# Tuning a nanobody against an antirepressor C-terminal domain

The nanobody covers a patch of beta strands on its target, an Antirepressor protein C-terminal domain-containing protein, along with a neighbouring loop and short helix. The patch offers exposed backbone for hydrogen bonding, flanked by aromatic and charged side chains.

Target sequence: MNRTLDQAAAVLNIGPRKLRARMRELGLLNHAGELISTERGRGRLFVDTRSRWNPAIKSYTHYGVVMATEAGIAWLAEQLSITVTKKDAAA

Starting nanobody: EVQLLESGGGLVQPGGSLRLSCAASGFYFDDYSMSWVRQAPGKGPEWVSGINANGGTTYYAASVKGRFTISRDNSKNTLYLQMNSLRAEDTAVYYCARLTTGGHGIGLDPRGQGTLVTVSS

A model of the two together, with the target as the first chain:
Amino acid sequence: MNRTLDQAAAVLNIGPRKLRARMRELGLLNHAGELISTERGRGRLFVDTRSRWNPAIKSYTHYGVVMATEAGIAWLAEQLSITVTKKDAAA
Amino acid sequence: EVQLLESGGGLVQPGGSLRLSCAASGFYFDDYSMSWVRQAPGKGPEWVSGINANGGTTYYAASVKGRFTISRDNSKNTLYLQMNSLRAEDTAVYYCARLTTGGHGIGLDPRGQGTLVTVSS
Repeated sequence: MNRTLDQAAAVLNIGPRKLRARMRELGLLNHAGELISTERGRGRLFVDTRSRWNPAIKSYTHYGVVMATEAGIAWLAEQLSITVTKKDAAA
Repeated sequence: EVQLLESGGGLVQPGGSLRLSCAASGFYFDDYSMSWVRQAPGKGPEWVSGINANGGTTYYAASVKGRFTISRDNSKNTLYLQMNSLRAEDTAVYYCARLTTGGHGIGLDPRGQGTLVTVSS
């Protein structure tokens, strides 16, 4: 099941802003929050299409959202040391 | 560097067909949804069609639905647009574009020179 970064943050039990900041530190996102194409991201992160009706202009807008695969979420947990971070805090 | 190279345009009569290609390099093509955008002389850009990263979902503007087919071959890093039943109003320069995050900028990232399609009697 593929998830947006906001959904991935919920699964990882961290804030979405913090997830994106950590991903920027890892070189996975640029400063604008766009996916950086890397070998590490393959099979893990991708850009999906969204279309949204905009009633102000009476037209659809089309844009990309960064998605994480199930493998990508597991990999992000490892890269972000989420379990290690909780373990470190308990120690 | 990201490069997108469009080809396959030309002069065609109304009712004719063309197949456009877009060769991608400088990024992992199969990680990105892609689109075709066209720009007619003197007009702003118009989104035409989109396809998700694995090719499983396709999207079309109402003006081309049923006539155009987007496809991709991820093993060849190539995006395609099959255009059938062409009309004079399809005359435009056609660009392929990589989708980007749309929250603070343009959600489409066309980088190539485009390929000209002219539909004329």

All structures and binding effects here are computed, not measured. Numbering runs sequentially along each chain rather than by an antibody scheme, and residues are the nanobody's unless marked as the target's.

## CDR1 and CDR3 along the target's strands

Candidate 1 sets F27V, D31R and T101P against the starting design: a large predicted advantage to the start. The variant has no reliable pose to inspect. Phe27 and Thr101 only graze the target in the original, while Asp31 pairs backbone to backbone with target Val47. Arginine might be repelled by nearby target Arg42, or proline might distort CDR3.

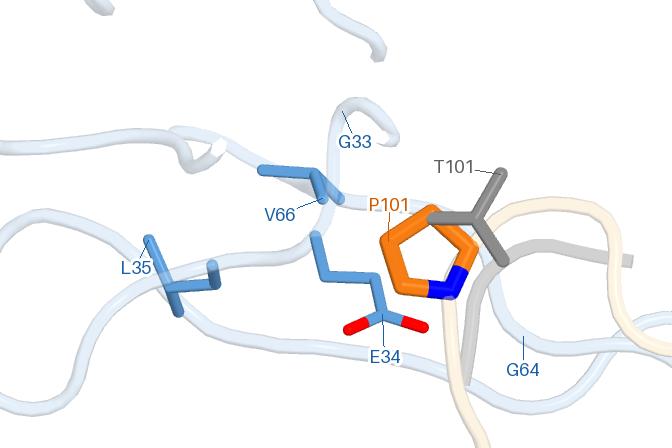
T101P near target Glu34, Gly64 and Val66, with the old side chain gray, the new one orange and target residues blue. In every panel, a dashed line is a polar contact in that particular model; the text goes by what most predictions agree on, which may be fewer bonds.

In candidate 2, combining F27Y, D31N and S33M seems to diminish predicted affinity sharply. No convincing complex emerges. Ser33 lies close against the target strand, hydrogen bonding to its Val47 and Thr49, so a long methionine plausibly has no room there.

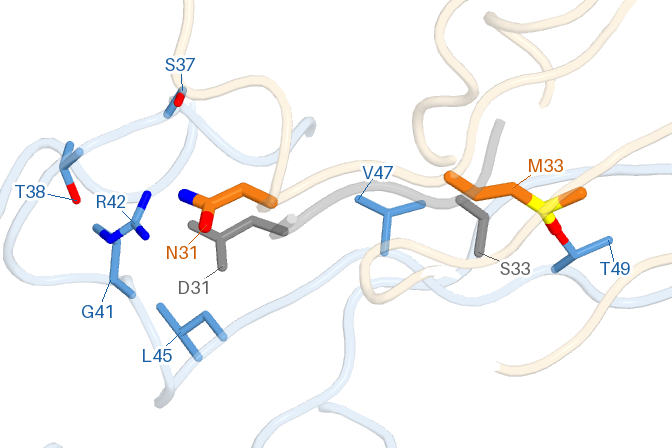
S33M and D31N beside target Arg42, Val47 and Thr49.

The expected effect of I51L and L99W, candidate 3, is that binding gets much weaker. Ile51 hardly reaches the target, whereas Leu99 in CDR3 nestles against target Thr49, Tyr63 and Gly64. A rigid indole may overfill that space, though the variant's placement is too uncertain to tell.

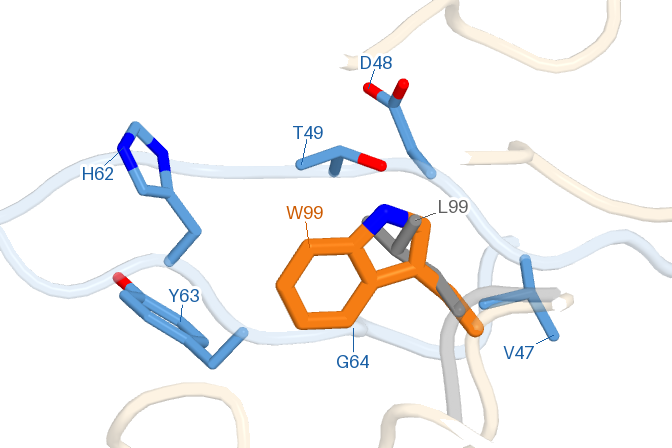
L99W among target Thr49, His62, Tyr63 and Gly64.

Candidate 4 is D31Q, L99M and T100S versus the start: predicted advantage to the variant. Gln31 keeps the backbone pairing with target Val47, rests against target Arg42, and adds hydrogen bonds to the target's Ser37 and its backbone at Gly41 and Leu45. Glutamine reaches further than aspartate, and its amide can donate hydrogen bonds as well as accept them.

Flexible Met99 lies against target His62 and Tyr63, Ser100 preserves the backbone bond to target Gly64, and Thr101 now meets target Val47. The credit cannot be divided, and all three changes carry forward as the current lead.

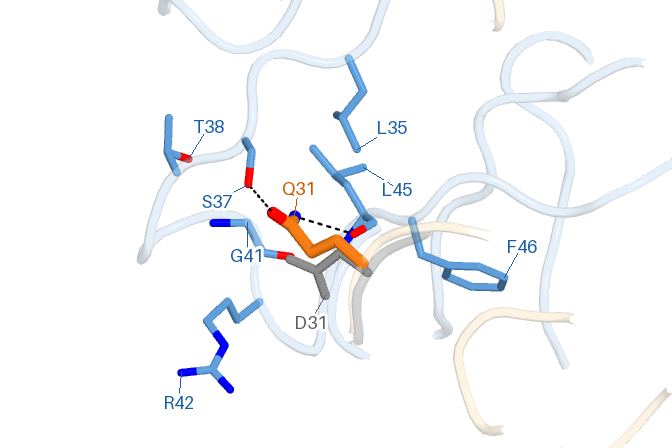
D31Q with target Ser37, Gly41, Arg42 and Leu45.

## Position 32 and the target loop

Candidate 5, Y32V with Y59L, seems to cut modelled affinity severely. In the current lead, Tyr32 lies across target Ser37 and Val47 and hydrogen bonds to the backbone of target Leu35, while Tyr59 in CDR2 leans on target Thr49. No dependable pose is found for the variant, perhaps because the smaller aliphatic side chains cannot cover the same surface.

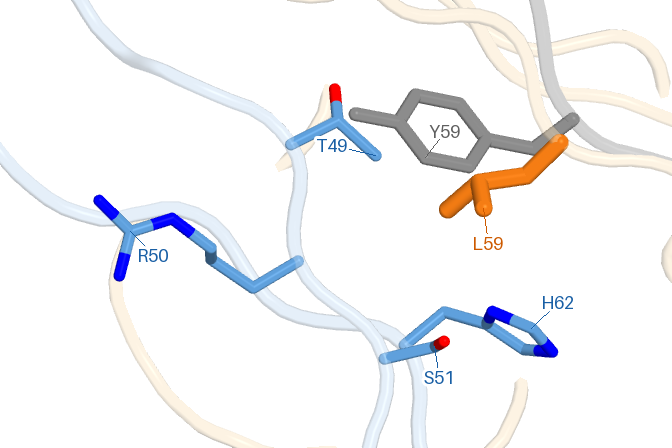
Y59L near target Thr49, Ser51 and His62.

For candidate 6, Y32R with T101M, the prediction is that binding gets far weaker. A flexible, charged chain replaces the Tyr32 ring, and a longer residue replaces Thr101, which sits against the target's Val47 and Gly64 to Val66. Either could spoil the fit, and there is no trustworthy structure to settle it.

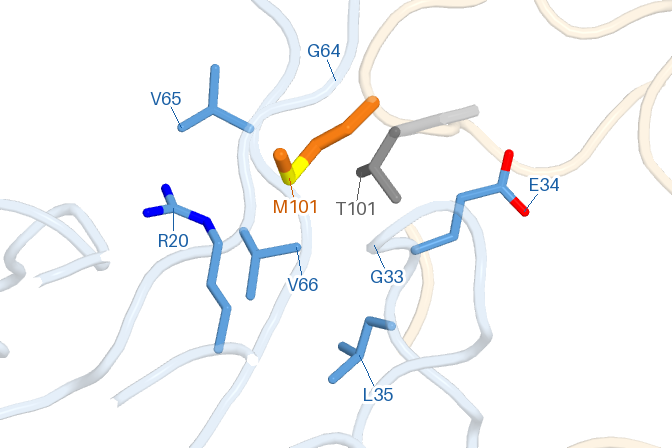
T101M beside target Glu34, Gly64, Val65 and Val66.

## The strand edge and the surrounding rim

Candidate 7 pits S33A, G102Y and H104G against the current lead: computed advantage to the variant. Ala33 gives up serine's side-chain hydrogen bonds but retains the backbone pairing with target Val47 and contact with target Asp48 and Thr49. That suggests small size matters more here than a hydroxyl.

Tyr102 lays a ring against target Glu34, where glycine offered almost no contact. His104 had no stable partner to lose, and Gly104 only brushes the target. Thr101 slips off target Val47 and Val66. All three changes are kept.

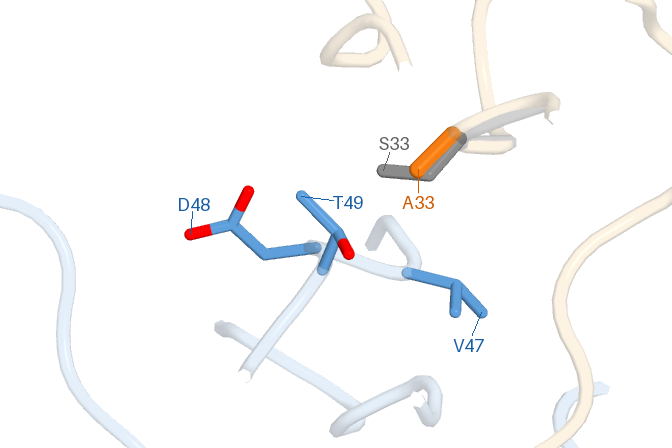
S33A against target Val47, Asp48 and Thr49.

Candidate 8, N54F with G56N, seems to enhance predicted affinity. Neither CDR2 position had a lasting contact before. Now Phe54 meets target Phe46, while Asn56 still has no partner. Burying one aromatic ring against another is the likelier explanation, although the changes are not tested apart. Both join the current lead.

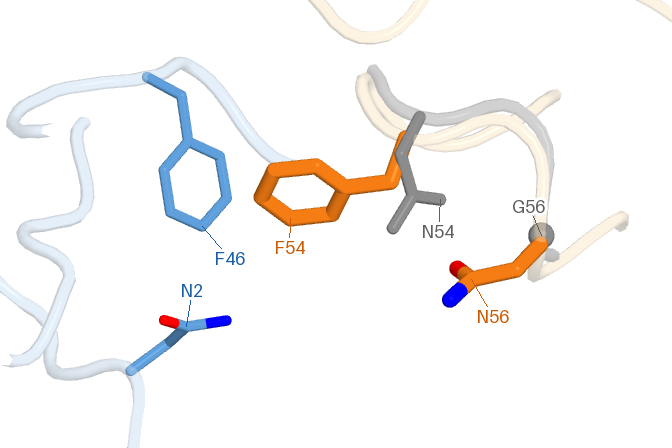
N54F and G56N with target Asn2 and Phe46.

## CDR1 beside the short helix

The expected effect of Q31N and G105F, candidate 9, is weaker binding. Asn31 still hydrogen bonds to target Ser37, Leu45 and Val47, but loses the bond to target Gly41 and the packing with target Leu35 and Arg42. Phe105 finds no steady partner. The shorter amide may fill the site less well, and an unused phenyl ring offers nothing in return.

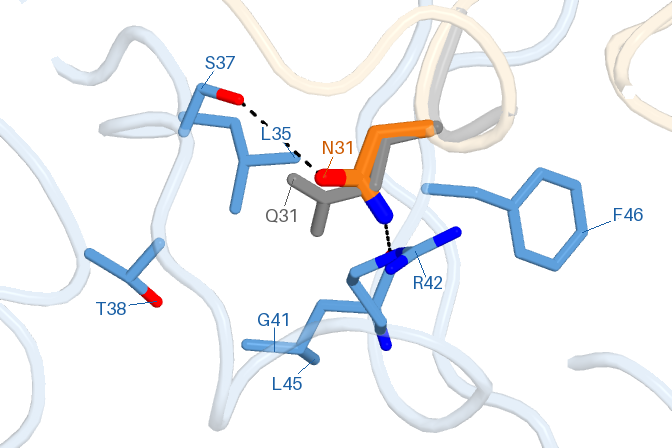
Q31N among target Leu35, Ser37, Gly41 and Arg42.

Candidate 10 is Q31M and S100Y versus the current lead: predicted advantage to the lead. Met31 occupies much the same site as glutamine but makes none of its side-chain hydrogen bonds, possibly leaving covered polar groups unsatisfied. Tyr100 holds the backbone bond to target Gly64 and adds contact with target Glu34, though its bulk could carry a cost too.

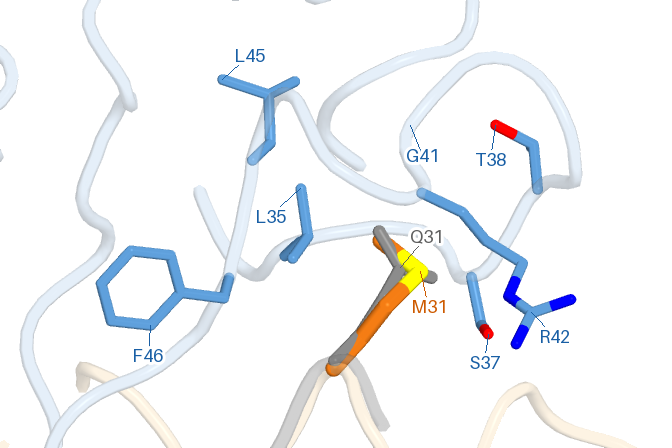
Q31M beside target Leu35, Ser37, Gly41 and Arg42.

Candidate 11, with Y28E, Y32I and G103I, seems to diminish computed affinity greatly. It cannot be placed with confidence. Tyr28 normally spreads over target Ser37, Thr38, Glu39 and Arg42, and glutamate would trade that broad contact for a negative charge near target Glu39. The Tyr32 ring goes as well, while Gly103 had little contact to lose.

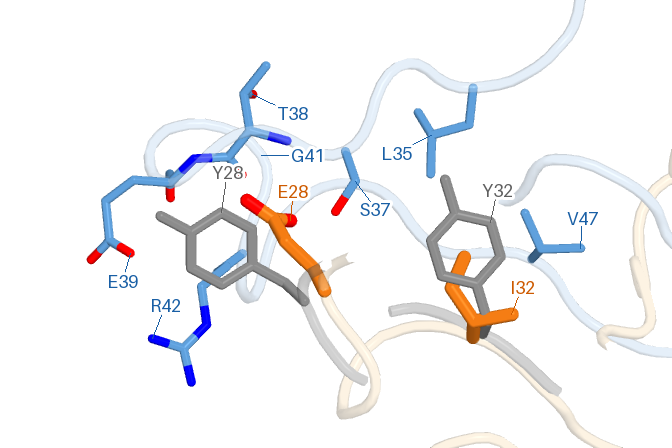
Y28E and Y32I laid onto the earlier design's pose, near target Ser37, Glu39, Arg42 and Val47.

With Y28F, Q31N and Y59R in candidate 12, binding is expected to get much weaker. Phe28 reproduces the tyrosine's contacts, so suspicion falls on the other changes. Asn31 keeps only its bonds to the target backbone at Leu45 and Val47, and Arg59 leaves target Thr49 to skim target Ser51. A new backbone hydrogen bond from Tyr102 to target Glu34 does not appear to compensate.

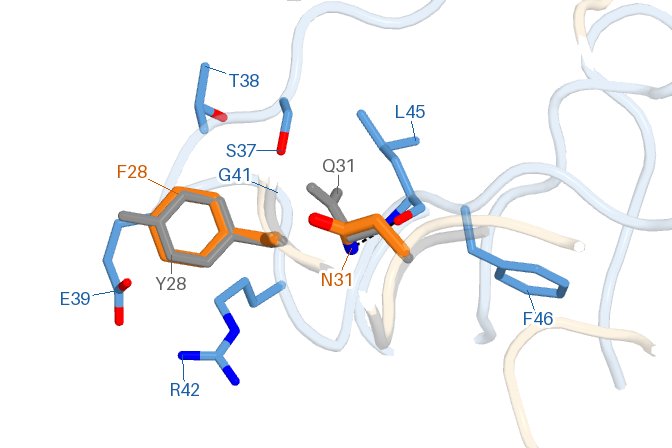
Q31N and Y28F with target Ser37, Glu39, Arg42 and Leu45.

Candidate 13 sets Y28S, Y32H and S100L against the current lead: a large modelled advantage to the lead. No clear binding mode appears. Serine cannot cover the surface that Tyr28 does, and histidine probably falls short of Tyr32's bond to target Leu35. Ser100 binds through its backbone, so leucine's role is unclear.

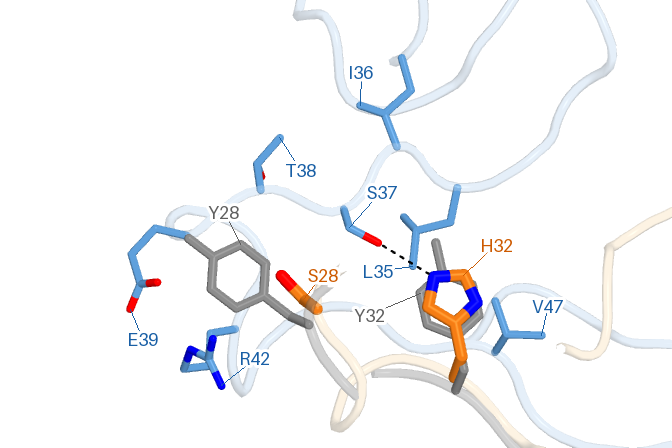
Y32H and Y28S near target Leu35, Ser37, Glu39 and Val47.

## Across the CDR1 and CDR3 footprint

Candidate 14, with A33L, F54W and T101E, seems to lower predicted affinity steeply. Leu33 and Trp54 keep their predecessors' partners. Thr101, however, hydrogen bonds to target Glu34 in the current lead, and Glu101 instead puts a negative charge beside that acid, while touching target Val65 and Val66. Met99 also loses target His62 and Tyr63. Repulsion is a reasonable suspect, although the added bulk could contribute.

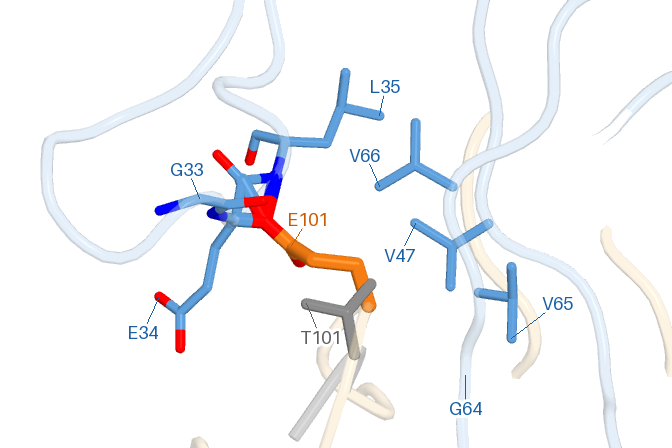
T101E next to target Glu34, Val65 and Val66.

The predicted effect of Q31T, G104L and G105K, candidate 15, is that binding gets neither stronger nor weaker. Thr31 loses glutamine's side-chain bonds but keeps the backbone pairing and touches target Phe46, while Tyr28 gains a hydrogen bond to target Glu39. Leu104 and Lys105 make little or no contact. The gains may offset the losses, which suggests that glutamine is not the only workable choice. The current lead stays.

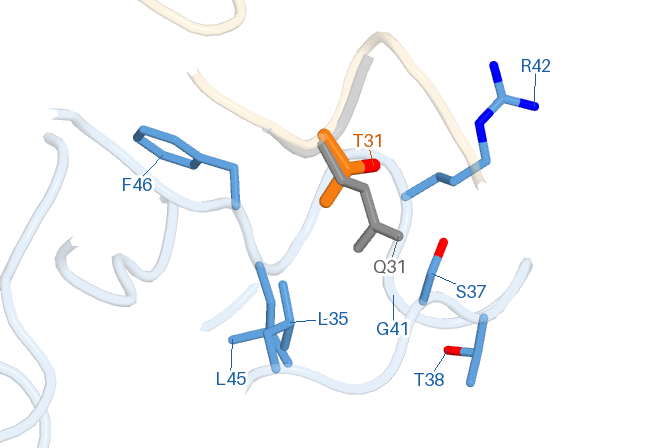
Q31T with target Ser37, Arg42, Leu45 and Phe46.

Candidate 16 is F27V, Y32F and S100P versus the current lead: predicted advantage to the lead, by a wide margin. Val27 stays marginal, and Pro100 retains the backbone bond to target Gly64. Phe32 still covers target Ser37 and Val47, but without a hydroxyl it touches target Leu35 instead of hydrogen bonding to it. That is the visible loss, though proline strain or poorer support for CDR1 could also matter.

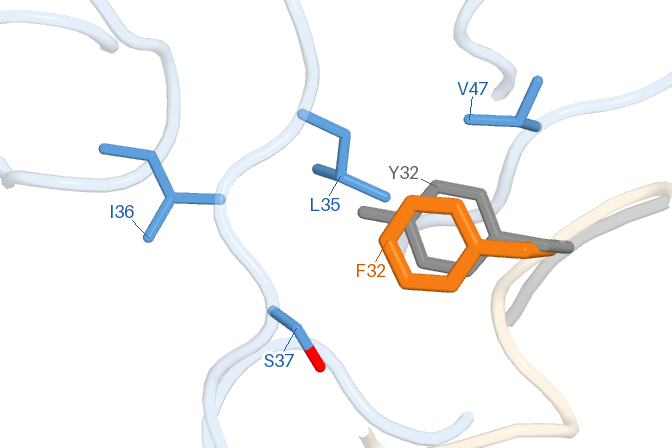
Y32F against target Leu35, Ser37 and Val47.

Candidate 17, with Y28P, Y32L and G104Q, seems to diminish modelled affinity drastically. No credible pose results. Gly104 has no stable contact, so the likelier cause is losing both CDR1 tyrosines. Proline may also disrupt the backbone bond from position 28 to target Ser37.

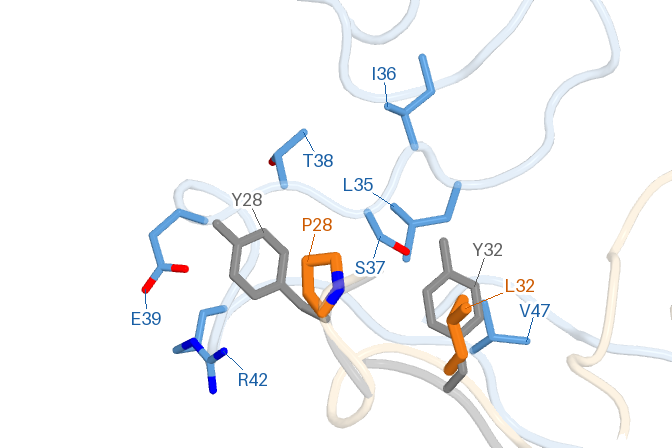
Y28P and Y32L near target Leu35, Ser37, Arg42 and Val47.

## The whole interface

The best design is candidate 8, carrying D31Q, S33A, N54F, G56N, L99M, T100S, G102Y and H104G. It is predicted to bind far better than the start, and its interface is modelled with confidence.

Final sequence: EVQLLESGGGLVQPGGSLRLSCAASGFYFDQYAMSWVRQAPGKGPEWVSGINAFGNTTYYAASVKGRFTISRDNSKNTLYLQMNSLRAEDTAVYYCARMSTYGGGIGLDPRGQGTLVTVSS

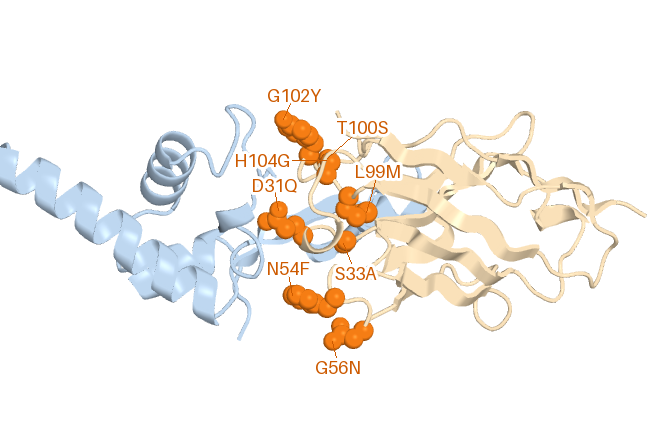
The final complex, with the target pale blue, the nanobody pale orange and side chains that differ from the start as orange spheres.

The predictions favor a binder anchored by backbone pairing, from positions 31 and 33 to target Val47 and from position 100 to target Gly64. In CDR1 they favor an aromatic ring at 28, glutamine at 31 (threonine may also serve), tyrosine at 32 and a small residue at 33. Around that core, the preferred design puts Phe54 on target Phe46, Tyr59 on target Thr49, flexible Met99 on target His62 and Tyr63, and Thr101 and Tyr102 on target Glu34. Asp30 forms a salt bridge with target Arg42 and framework Trp47 rests on target His62, but neither is varied.

The predictions argue against replacing Tyr32, since every candidate that does so fares far worse. They also disfavor bulk at 33, asparagine or methionine at 31, tryptophan at 99, proline at 100 or 101, and an acid beside target Glu34. Each of these comes bundled with other changes, so the rules for individual positions remain inferences.